# An antibody against the ADAMTS12 disintegrin domain, mutation by mutation

The starting design is an antibody Fv that sits across the strands and neighbouring loops of the disintegrin domain of mouse ADAMTS12. Every structure and binding outcome described here is computed, and none is measured.

Target: VIAPGVIYDVHHQCQLQYGPNATFCQEVENVCQTLWCSVKGFCRSKLDAAADGTRCGEKKWCMAGKCITVGKKPESIPGG

Starting design: VH: QVQLQESGPGLVKPSQTLSLTCSFSGFSVDDDDAYYGWIRQPSGKGLEWLAYIIPYGNKVYNPSLKSRLTISKDTSKNQVSLKITSVTAADTAVYFCARIYSPDEEYWGQGTLVTVSS VL: DIQMTQSTSSLSASVGDRVTITCRASQRIGKYVAWYQQKPGKAVKLLIYYSDELASGVPSRFSGSGSGTDYTLTISSLQQEDFATYFCQQQYTLYRTFGQGTKLEIK

The predicted pose of the binder on its target:
């Protein structure tokens, strides 16, 4: 089982929410709790948490809206 | 129609706190997902963002001035305010407020001059 | 901190001229550039956002370009009302910075 944030990083998650011109807003903190996306230079949020498995620090990953330490990376891409 | 009006003291003595207020009409600052911010322009110089509020109460400050700046939004008065502590002559400028609703929709006030002098 | 440099501080031109104003970013910022017009005694006006998109109500003689570090604002046929100071701004970071400005004057 692979957490979606391992497959779809914050930029892809923003593109899914706001379209192909969207990117991640790096300067807004607490990504696991609230994902912020830049749409043509203006940060917006739908107030959703970043997907489980989203990287939020050194050996830290988002799980259920919290940035937690996982002993290893969330699961690899499925074999097909 | 959207209207923005800066209000300030005109003259402030060095070391005091400069307080600025931007009053909005034509909409409520509570009902909006807009950015609200402050820009200044010293005489004969360029424009400098000082601070702004993005949706849901997040605040962004100019890093070189961050320790001296406080931005706040008062929804009951439909106002956005800026305080700058420990002012010096370098803080003499025209101060503008602005509202940015979307990437293509941005409104500035006409500015208010603040002079820091003994 | 991203610096935006407008190498020309003033520029003289005549009504009807094609004018180009340039701006350089200190790092790659993609299309996150806006252009503003300032006239004395008037509110600053947004002209171009996202490098090349025209802001609402801005005449089509204004255009922008750039997607790396070098950006331009072009006025295809200068009008009397276009004599003003023009600023670029990076919008790549939440904290935004302006260029120094280019004053466009009557020749």
């Amino acid at each position: 089982v692979i957490a979606p944030g391992v497959i779809y990083d914050v930029h892809h998650q923003c593109q899914l929410q706001y379209g192909p011109n969207a990117t991640f807003c790096q300067e807004v903190e607490n990504v696991c709790q609230t994902l912020w996306c830049s749409v043509k230079g203006f940060c917006r949020s739908k107030l959703d948490a970043a997907a489980d498995g989203t990287r939020c620090g050194e050996k830290k990953w988002c799980m259920a809206g919290k940035c937690i330490t996982v002993g290893k990376k969330p699961e690899s891409i499925p074999g097909g | 129609q959207v209207q923005l009006q800066e209000s300030g003291p005109g003259l402030v003595k060095p070391s005091q706190t400069l307080s600025l207020t931007c009053s909005f009409s034509g909409f409520s600052v509570d009902d909006d997902d807009a950015y609200y911010g402050w820009i200044r322009q010293p005489s004969g110089k360029g424009l400098e963002w000082l601070a702004y509020i993005i949706p849901y109460g997040n605040k962004v400050y100019n890093p070189s001035l961050k320790s001296r700046l406080t931005i706040s939004k008062d929804t009951s008065k439909n106002q956005v305010s800026l305080k700058i502590t420990s002012v010096t002559a370098a803080d003499t400028a025209v101060y503008f407020c602005a509202r940015i609703y979307s990437p293509d929709e941005e409104y500035w006030g006409q500015g208010t001059l603040v002079t820091v002098s003994s | 901190d991203i610096q935006m440099t407008q190498s020309t501080s003033s520029l003289s031109a005549s009504v009807g001229d094609r004018v180009t104003i340039t701006c350089r970013a200190s790092q790659r910022i993609g299309k996150y550039v806006a252009w503003y017009q300032q006239k004395p005694g008037k509110a600053v006006k947004l002209l171009i956002y996202y490098s090349d998109e025209l802001a609402s109500g801005v005449p089509s003689r204004f255009s922008g370009s750039g997607s790396g570090t070098d950006y331009t604002l072009t006025i295809s046929s200068l009008q009397q009302e276009d004599f003003a100071t023009y600023f670029c701004q990076q919008q790549y970071t939440l904290y935004r910075t302006f260029g120094q400005g280019t004053k466009l004057e009557i020749k």

Numbering is sequential along each chain. H: and L: mark the antibody's heavy and light chains, and target residues have no prefix.

H:I54, H:P55 and H:Y56, in the CDR-H2 loop, gather around the target's W36, while H:Y35, H:I100 and H:P103 surround F42. L:Y32, L:Y50 and L:E53 meet K40, and H:Y35 and L:R96 hydrogen-bond to the target's backbone. Each step mutates the best design so far, called the template.

## H:I54L + L:Y49E + L:Y50W

What do a leucine, a glutamate and a tryptophan do together? Predicted affinity falls. In the template, H:I54 rests on W36, L:Y49 grazes K40, and L:Y50 lies against N21 and K40. The model cannot place the variant reliably, so its contacts offer no explanation. The template stays.

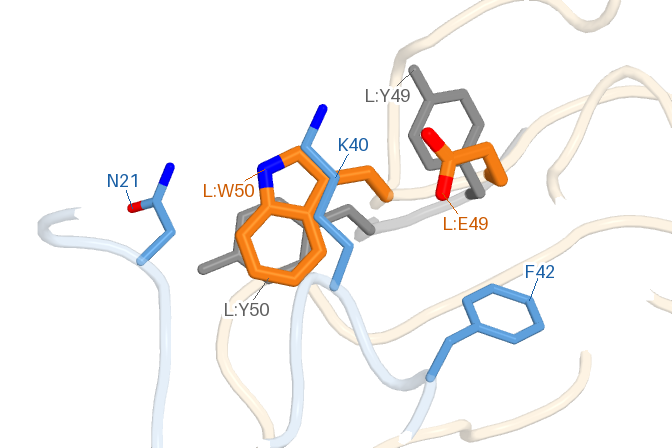
L:Y50W and L:Y49E near N21, K40 and F42, with old side chains gray, new ones orange and target residues blue. Throughout, dashed lines are the polar contacts of just the one model drawn; the text goes by what most predictions agree on, which may be fewer bonds.

## L:Y50K + L:T93Y + L:R96N

How does this light-chain trio fare? It brings a large predicted loss and no dependable pose. Lysine may be repelled by K40, and asparagine may be too short for the hydrogen bond L:R96 makes to the G41 backbone. Neither effect can be separated from the added bulk at L:93, near E27.

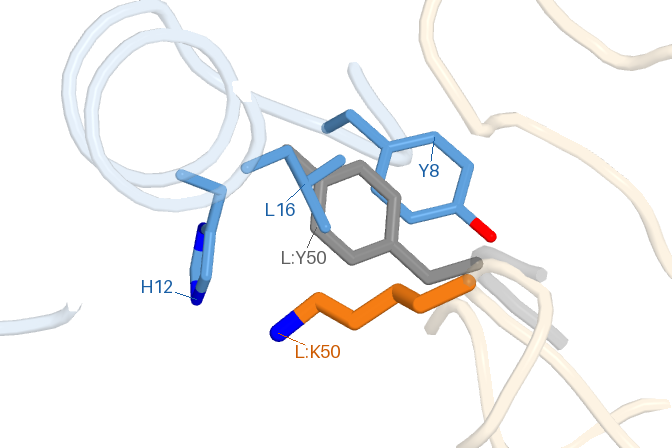
L:Y50K with Y8, H12 and L16, the old binder overlaid on the new pose.

## H:P55E + H:N58K

What if CDR-H2 takes on two charges? Predicted affinity is about the same, and the template stays. H:E55 keeps proline's contact with W36, adding a salt bridge to R44 and a hydrogen bond to the S45 backbone. H:K58 presses on V28 and W36, which asparagine only brushed, and pairs with E29. Burying charges costs them hydration, which may offset the new bonds.

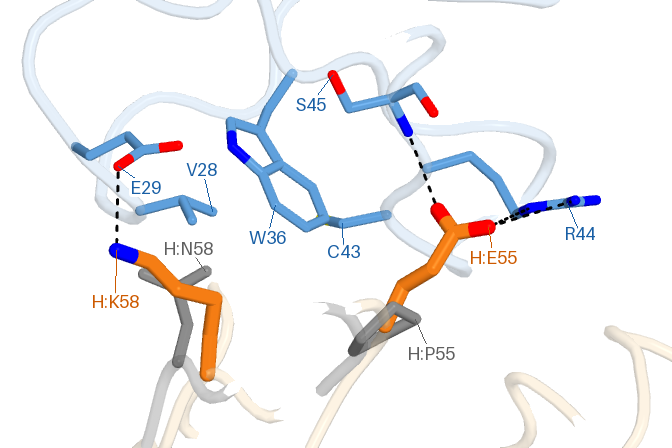
H:P55E and H:N58K among V28, E29, W36, R44 and S45.

## H:D33N + H:I100H + H:P103E

Does a more polar CDR-H3, with an acid removed from CDR-H1, matter? The prediction hardly moves, and nothing is kept. H:H100 meets F42 as isoleucine did. H:E103 stays on F42 but exchanges proline's K40 contact for a salt bridge to R44, perhaps an even trade. H:33 has no stable contact either way.

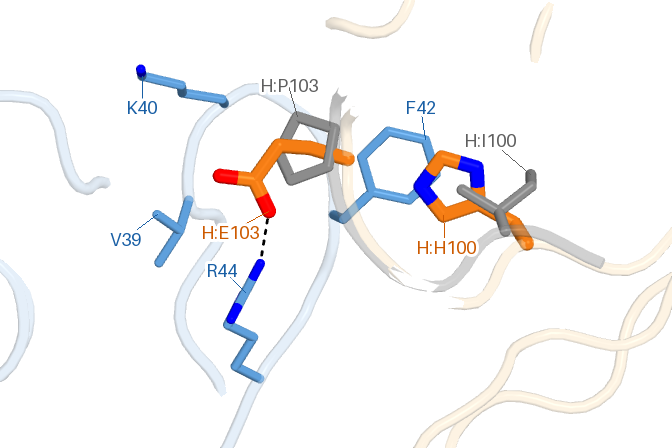
H:P103E and H:I100H beside K40, F42 and R44.

## H:Y56H

How does histidine compare with tyrosine here? The variant is more likely to bind, by the model, and becomes the template. The smaller ring still lies against W36 and L47, and the residue now hydrogen-bonds to the S45 backbone. H:I54 and L:L94 also reach V28, while H:P55 eases off W36. The gain may reflect both the bond and this reseating.

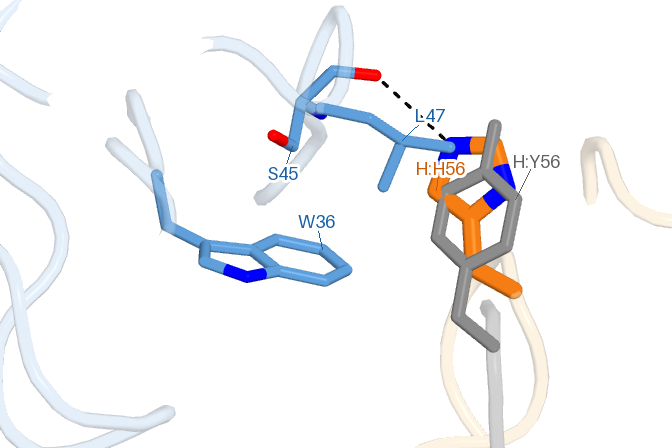
H:Y56H beside W36, S45 and L47.

## H:P55E + L:Y50Q

What comes of pairing the H:55 glutamate with a light-chain glutamine? Predicted affinity is far lower, and the pose is uncertain. H:P55 only skims the target in the template, whereas L:Y50 hydrogen-bonds to N21 and leans on K40. The tyrosine has more to lose, but this pair cannot show which mutation is responsible.

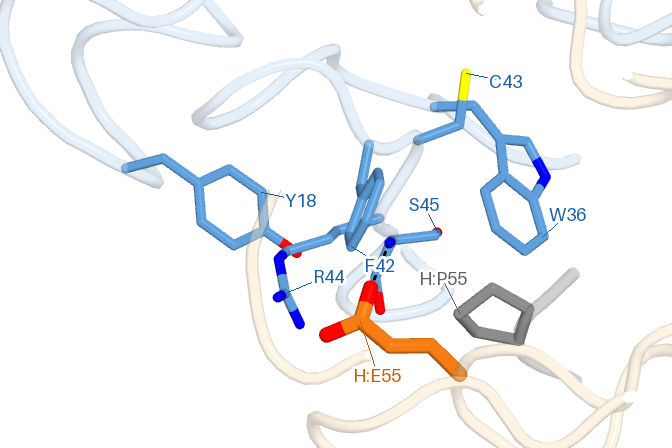
H:P55E with W36, F42, R44 and S45.

## H:H56Y + H:I100P

What happens when tyrosine returns alongside a new proline? Predicted affinity holds level, so the template keeps H:H56. H:P100 touches F42 as isoleucine did. H:Y56 retains the W36 and L47 contacts and the S45 hydrogen bond, so that bond does not require histidine.

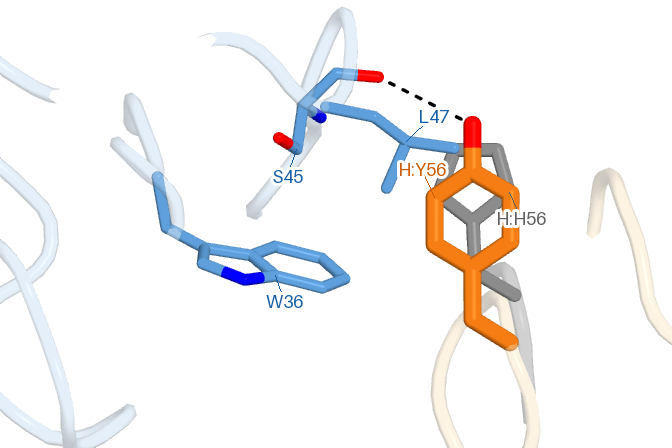
H:H56Y next to W36, S45 and L47.

## H:S102L + L:Q91S

Do two lightly engaged positions make a difference? They do, with a predicted loss. H:102 shifts from brushing F42 to brushing R44, and L:S91 sits closer against G41 than glutamine did. Elsewhere, H:I54, H:N58 and L:L94 all let go of V28, which may outweigh the local contact.

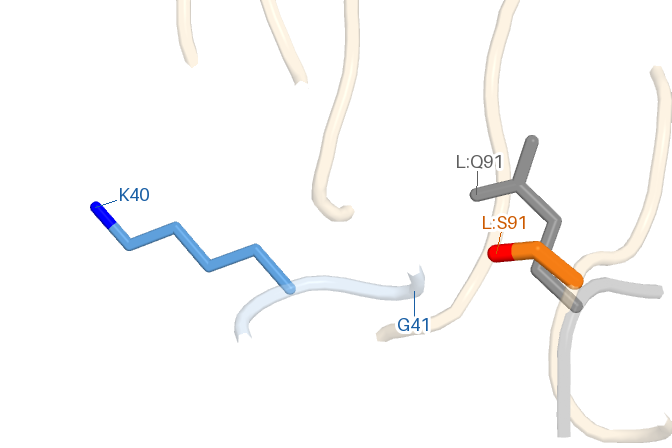
L:Q91S beside K40 and G41.

## H:P55E

What does this glutamate do alone? Predicted affinity falls. Where proline made only glancing contact, H:E55 lies on W36, pairs with R44 and bonds to the S45 backbone. However, H:I54 and H:N58 lose V28, and L:Y50 no longer rests on N21. An attractive salt bridge may carry costs elsewhere in the interface.

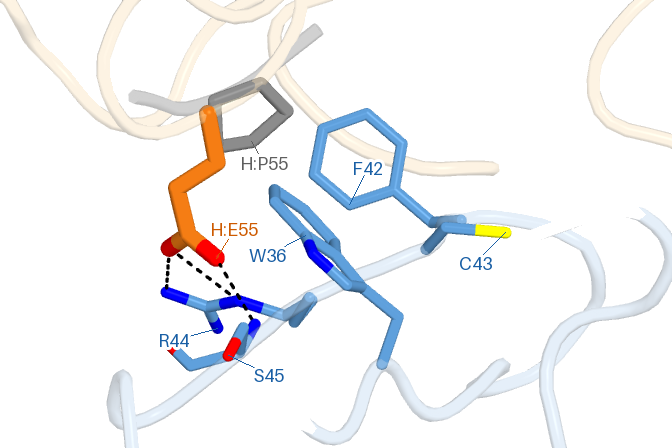
H:P55E among W36, C43, R44 and S45.

## L:Y50Q

And the glutamine alone? The design is far less likely to bind, by the model, which finds no trustworthy pose. This template apparently depends on the tyrosine against N21 and K40, where a flat ring can support lysine's long carbon chain. This mutation could account for the large loss in its earlier pairing with H:P55E.

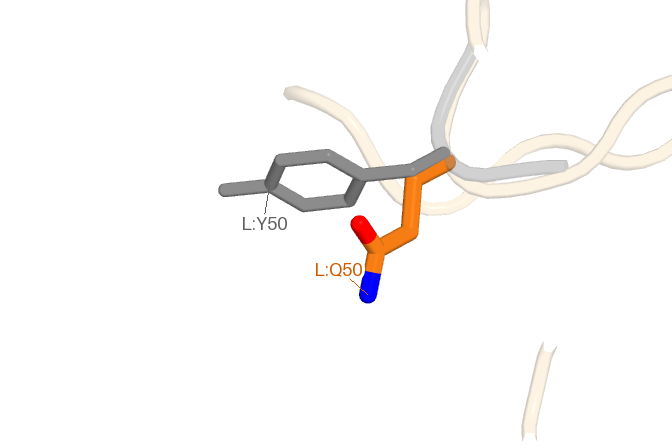
L:Y50Q, with the old binder overlaid on the new pose and no target residue close enough to draw.

## H:K59L

What does swapping this lysine for leucine do? Predicted affinity is lower. Neither residue holds a contact with the target, so the effect is presumably indirect. H:I54, H:N58 and L:L94 again part from V28, and new contacts, including a salt bridge from H:D33 to R44, apparently do not compensate.

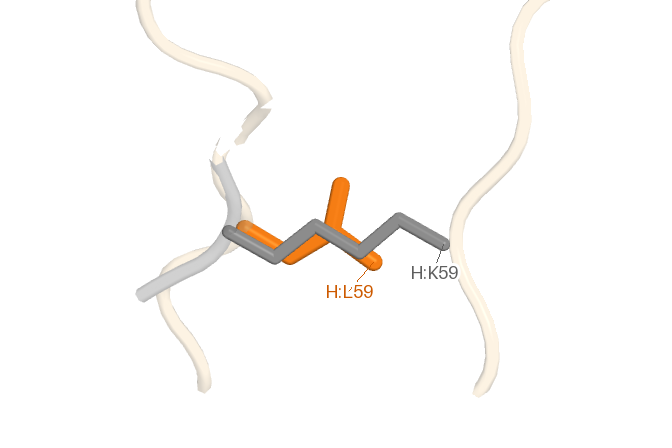
H:K59L, with no target residue near enough to show.

## H:Y101E + H:S102G + L:Y32D

How do two acids and a glycine fare? The result is a predicted loss. L:Y32 hydrogen-bonds to T23 and covers K40 and G41, while the short aspartate scarcely reaches the latter two. The CDR-H3 positions remain marginal, though glycine may loosen that loop. H:I54 also loses W36 and H:H56 its S45 bond, leaving several possible causes.

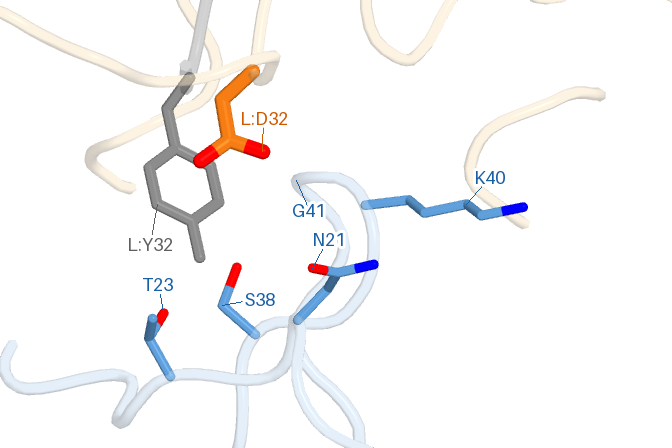
L:Y32D near T23, K40 and G41.

## H:Y35N + L:Y32H + L:T93N

What if two tyrosines shrink and a threonine becomes asparagine? Predicted affinity falls steeply, with no reliable placement. H:Y35 normally touches F42 and bonds to the C43 backbone, a reach asparagine probably lacks. The L:Y32 bond to T23 is also at risk, while L:T93 has no lasting contact to lose. Their shares of the loss are unknown.

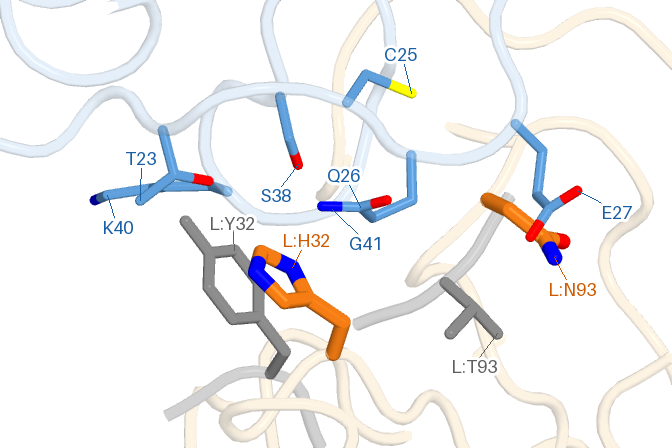
L:Y32H and L:T93N with T23, E27, K40 and G41.

## L:Y49W

How does a larger ring suit this framework position? It produces a large predicted loss and no settled pose. L:Y49 only grazes K40, so its direct contact does not explain the size of the drop. Tryptophan might crowd its neighbours, including L:Y50.

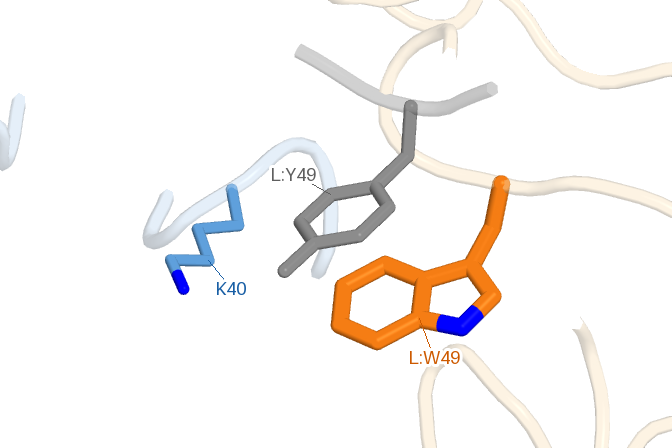
L:Y49W near K40.

## H:P55E + H:N58K

What does this charged pair do with H:H56 in place? Predicted affinity rises slightly, and both mutations join the template. H:E55 replaces proline's faint contacts with packing against W36, a salt bridge to R44 and a bond to the S45 backbone. H:58 moves from V28 to W36 and E29, forming a second salt bridge.

H:P55E alone was a loss on the same template, so the lysine makes the difference in this pairing, possibly by securing the loop on the E29 side.

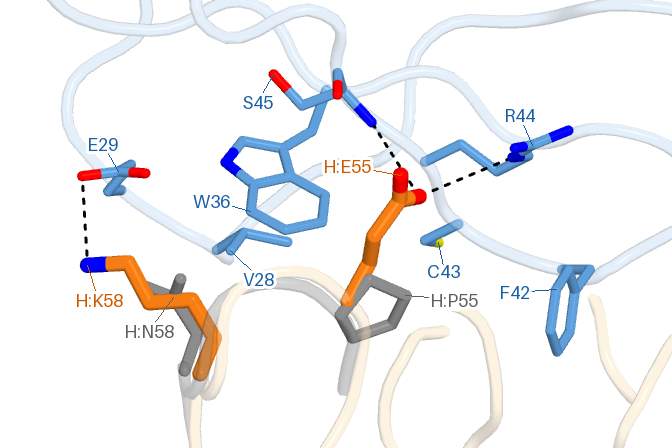
H:P55E and H:N58K with E29, W36, R44 and S45.

## L:Y50W + L:Q91Y

What does more aromatic bulk in the light chain bring? Predicted affinity is lower. L:W50 keeps tyrosine's K40 contact but loses N21, and L:Y91 settles on G41, which glutamine only skimmed. L:Y32 loses its T23 bond and K40 packing, and L:E53 its salt bridge to K40. The larger rings may be displacing their neighbours.

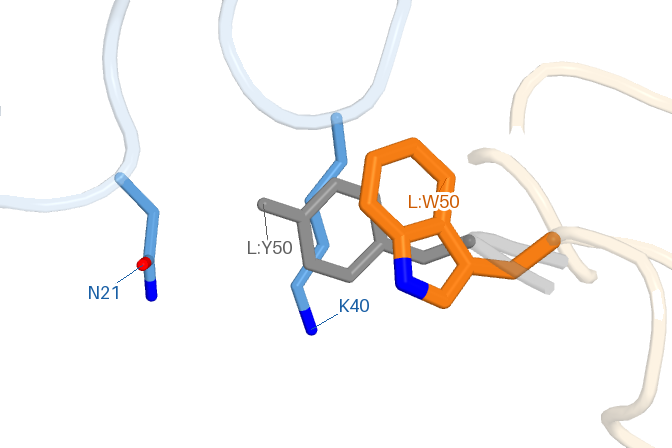
L:Y50W beside N21 and K40.

## H:I100Q + L:Y32D + L:Y50Q

What about two glutamines and an aspartate? This is a predicted gain, and all three enter the template. H:Q100 keeps isoleucine's contact with F42. L:Q50 holds K40 without N21, L:D32 gives up the T23 bond and only brushes K40 and G41, and the L:E53 salt bridge disappears.

These thinner contacts do not explain the gain, although aspartate's charge might suit nearby K40. L:Y50Q was a large loss alone on an earlier template, and L:Y32D belonged to a losing set, so the surrounding sequence seems to matter greatly.

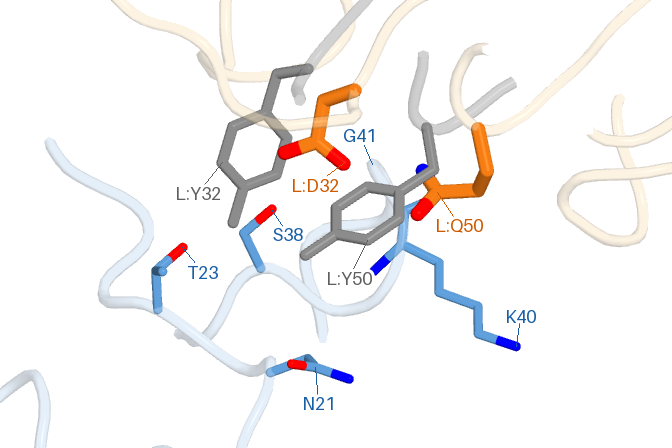
L:Y32D and L:Y50Q near N21, T23, K40 and G41.

## H:Q100F + L:Q50W + L:L94I

What if those glutamines turn aromatic and a leucine becomes isoleucine? The variant is less likely to bind, by the model. H:F100 still meets F42, L:W50 adds N21 to the K40 contact, and L:I94 keeps C25 but trades V28 for C43. Losing V28 echoes earlier losses, though no single mutation can be blamed.

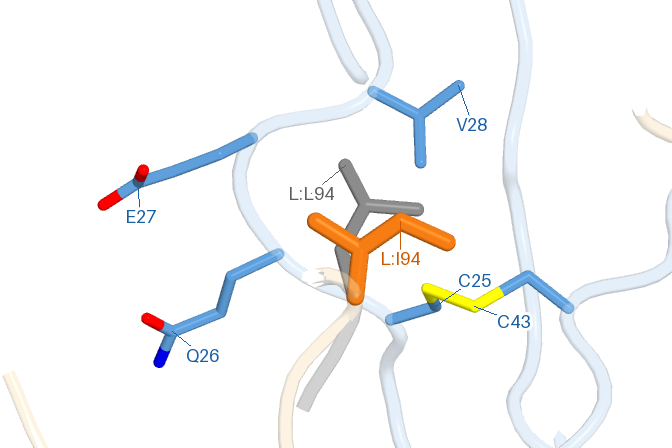
L:L94I among C25, E27, V28 and C43.

## H:Y35I + L:R96Y

How do isoleucine and tyrosine serve at these positions? Predicted affinity falls sharply, and no convincing pose emerges. H:Y35 and L:R96 bond to the backbone at C43 and G41, on either side of F42. Isoleucine's side chain cannot hydrogen-bond, and tyrosine lacks arginine's charge and flexibility, so both anchors may be lost.

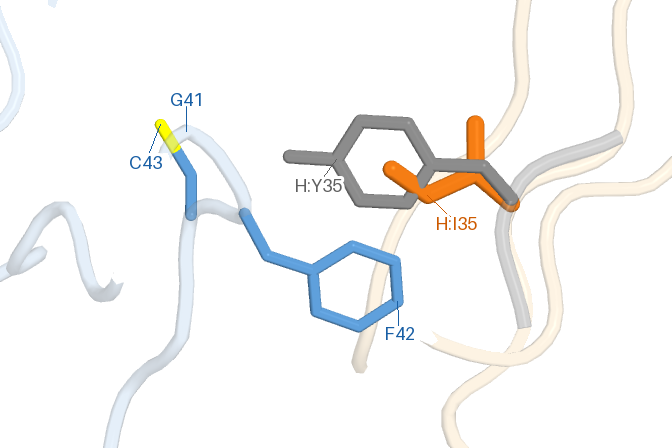
H:Y35I beside G41, F42 and C43.

## H:P55E + H:Y56H + H:N58K + H:I100Q + L:Y32D + L:Y50Q

The highest-ranked design carries these six mutations. Its predicted affinity is far higher than the starting design's, and its modelled interface is moderately confident.

Final design: VH: QVQLQESGPGLVKPSQTLSLTCSFSGFSVDDDDAYYGWIRQPSGKGLEWLAYIIEHGKKVYNPSLKSRLTISKDTSKNQVSLKITSVTAADTAVYFCARQYSPDEEYWGQGTLVTVSS VL: DIQMTQSTSSLSASVGDRVTITCRASQRIGKDVAWYQQKPGKAVKLLIYQSDELASGVPSRFSGSGSGTDYTLTISSLQQEDFATYFCQQQYTLYRTFGQGTKLEIK

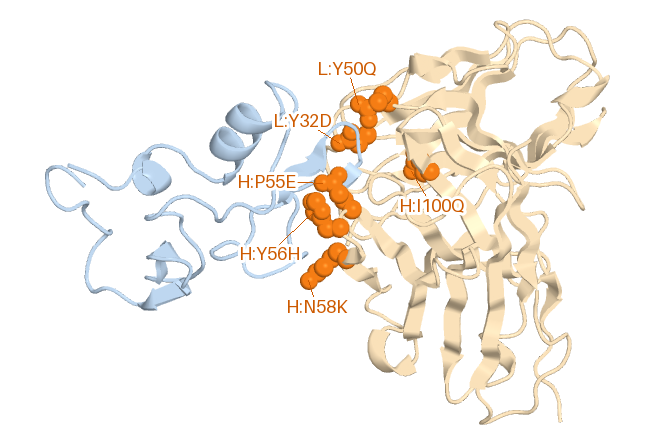
The whole final complex, with the target pale blue, the binder pale orange and side chains that differ from the start as orange spheres.

## What this target wants from a binder

The predictions favor keeping H:Y35 and L:R96, long side chains that hydrogen-bond to the backbone flanking F42. Every variant replacing either shows a large predicted loss, though always alongside other mutations. H:P103 and H:100 cover F42 itself, and H:100 keeps that contact with quite varied side chains.

Around W36, the model favors hydrophobic H:I54, a histidine at H:56 that reaches the S45 backbone, and complementary charges: H:E55 for R44 together with H:K58 for E29. That pair's benefit is slight and appears only with H:H56. Nearby, L:L94 supplies nonpolar contact with C25 and V28.

Near K40, the preferences depend on context. The best design has polar L:D32 and L:Q50 together with H:Q100, a set best carried as a whole.

The predictions argue against introducing H:E55 or L:Q50 alone, and against tryptophan at L:49 or L:50, which appears only in losing variants. They also tend to disfavor changes that pull the binder off V28 without securing a new hold on that loop, even when a salt bridge forms elsewhere.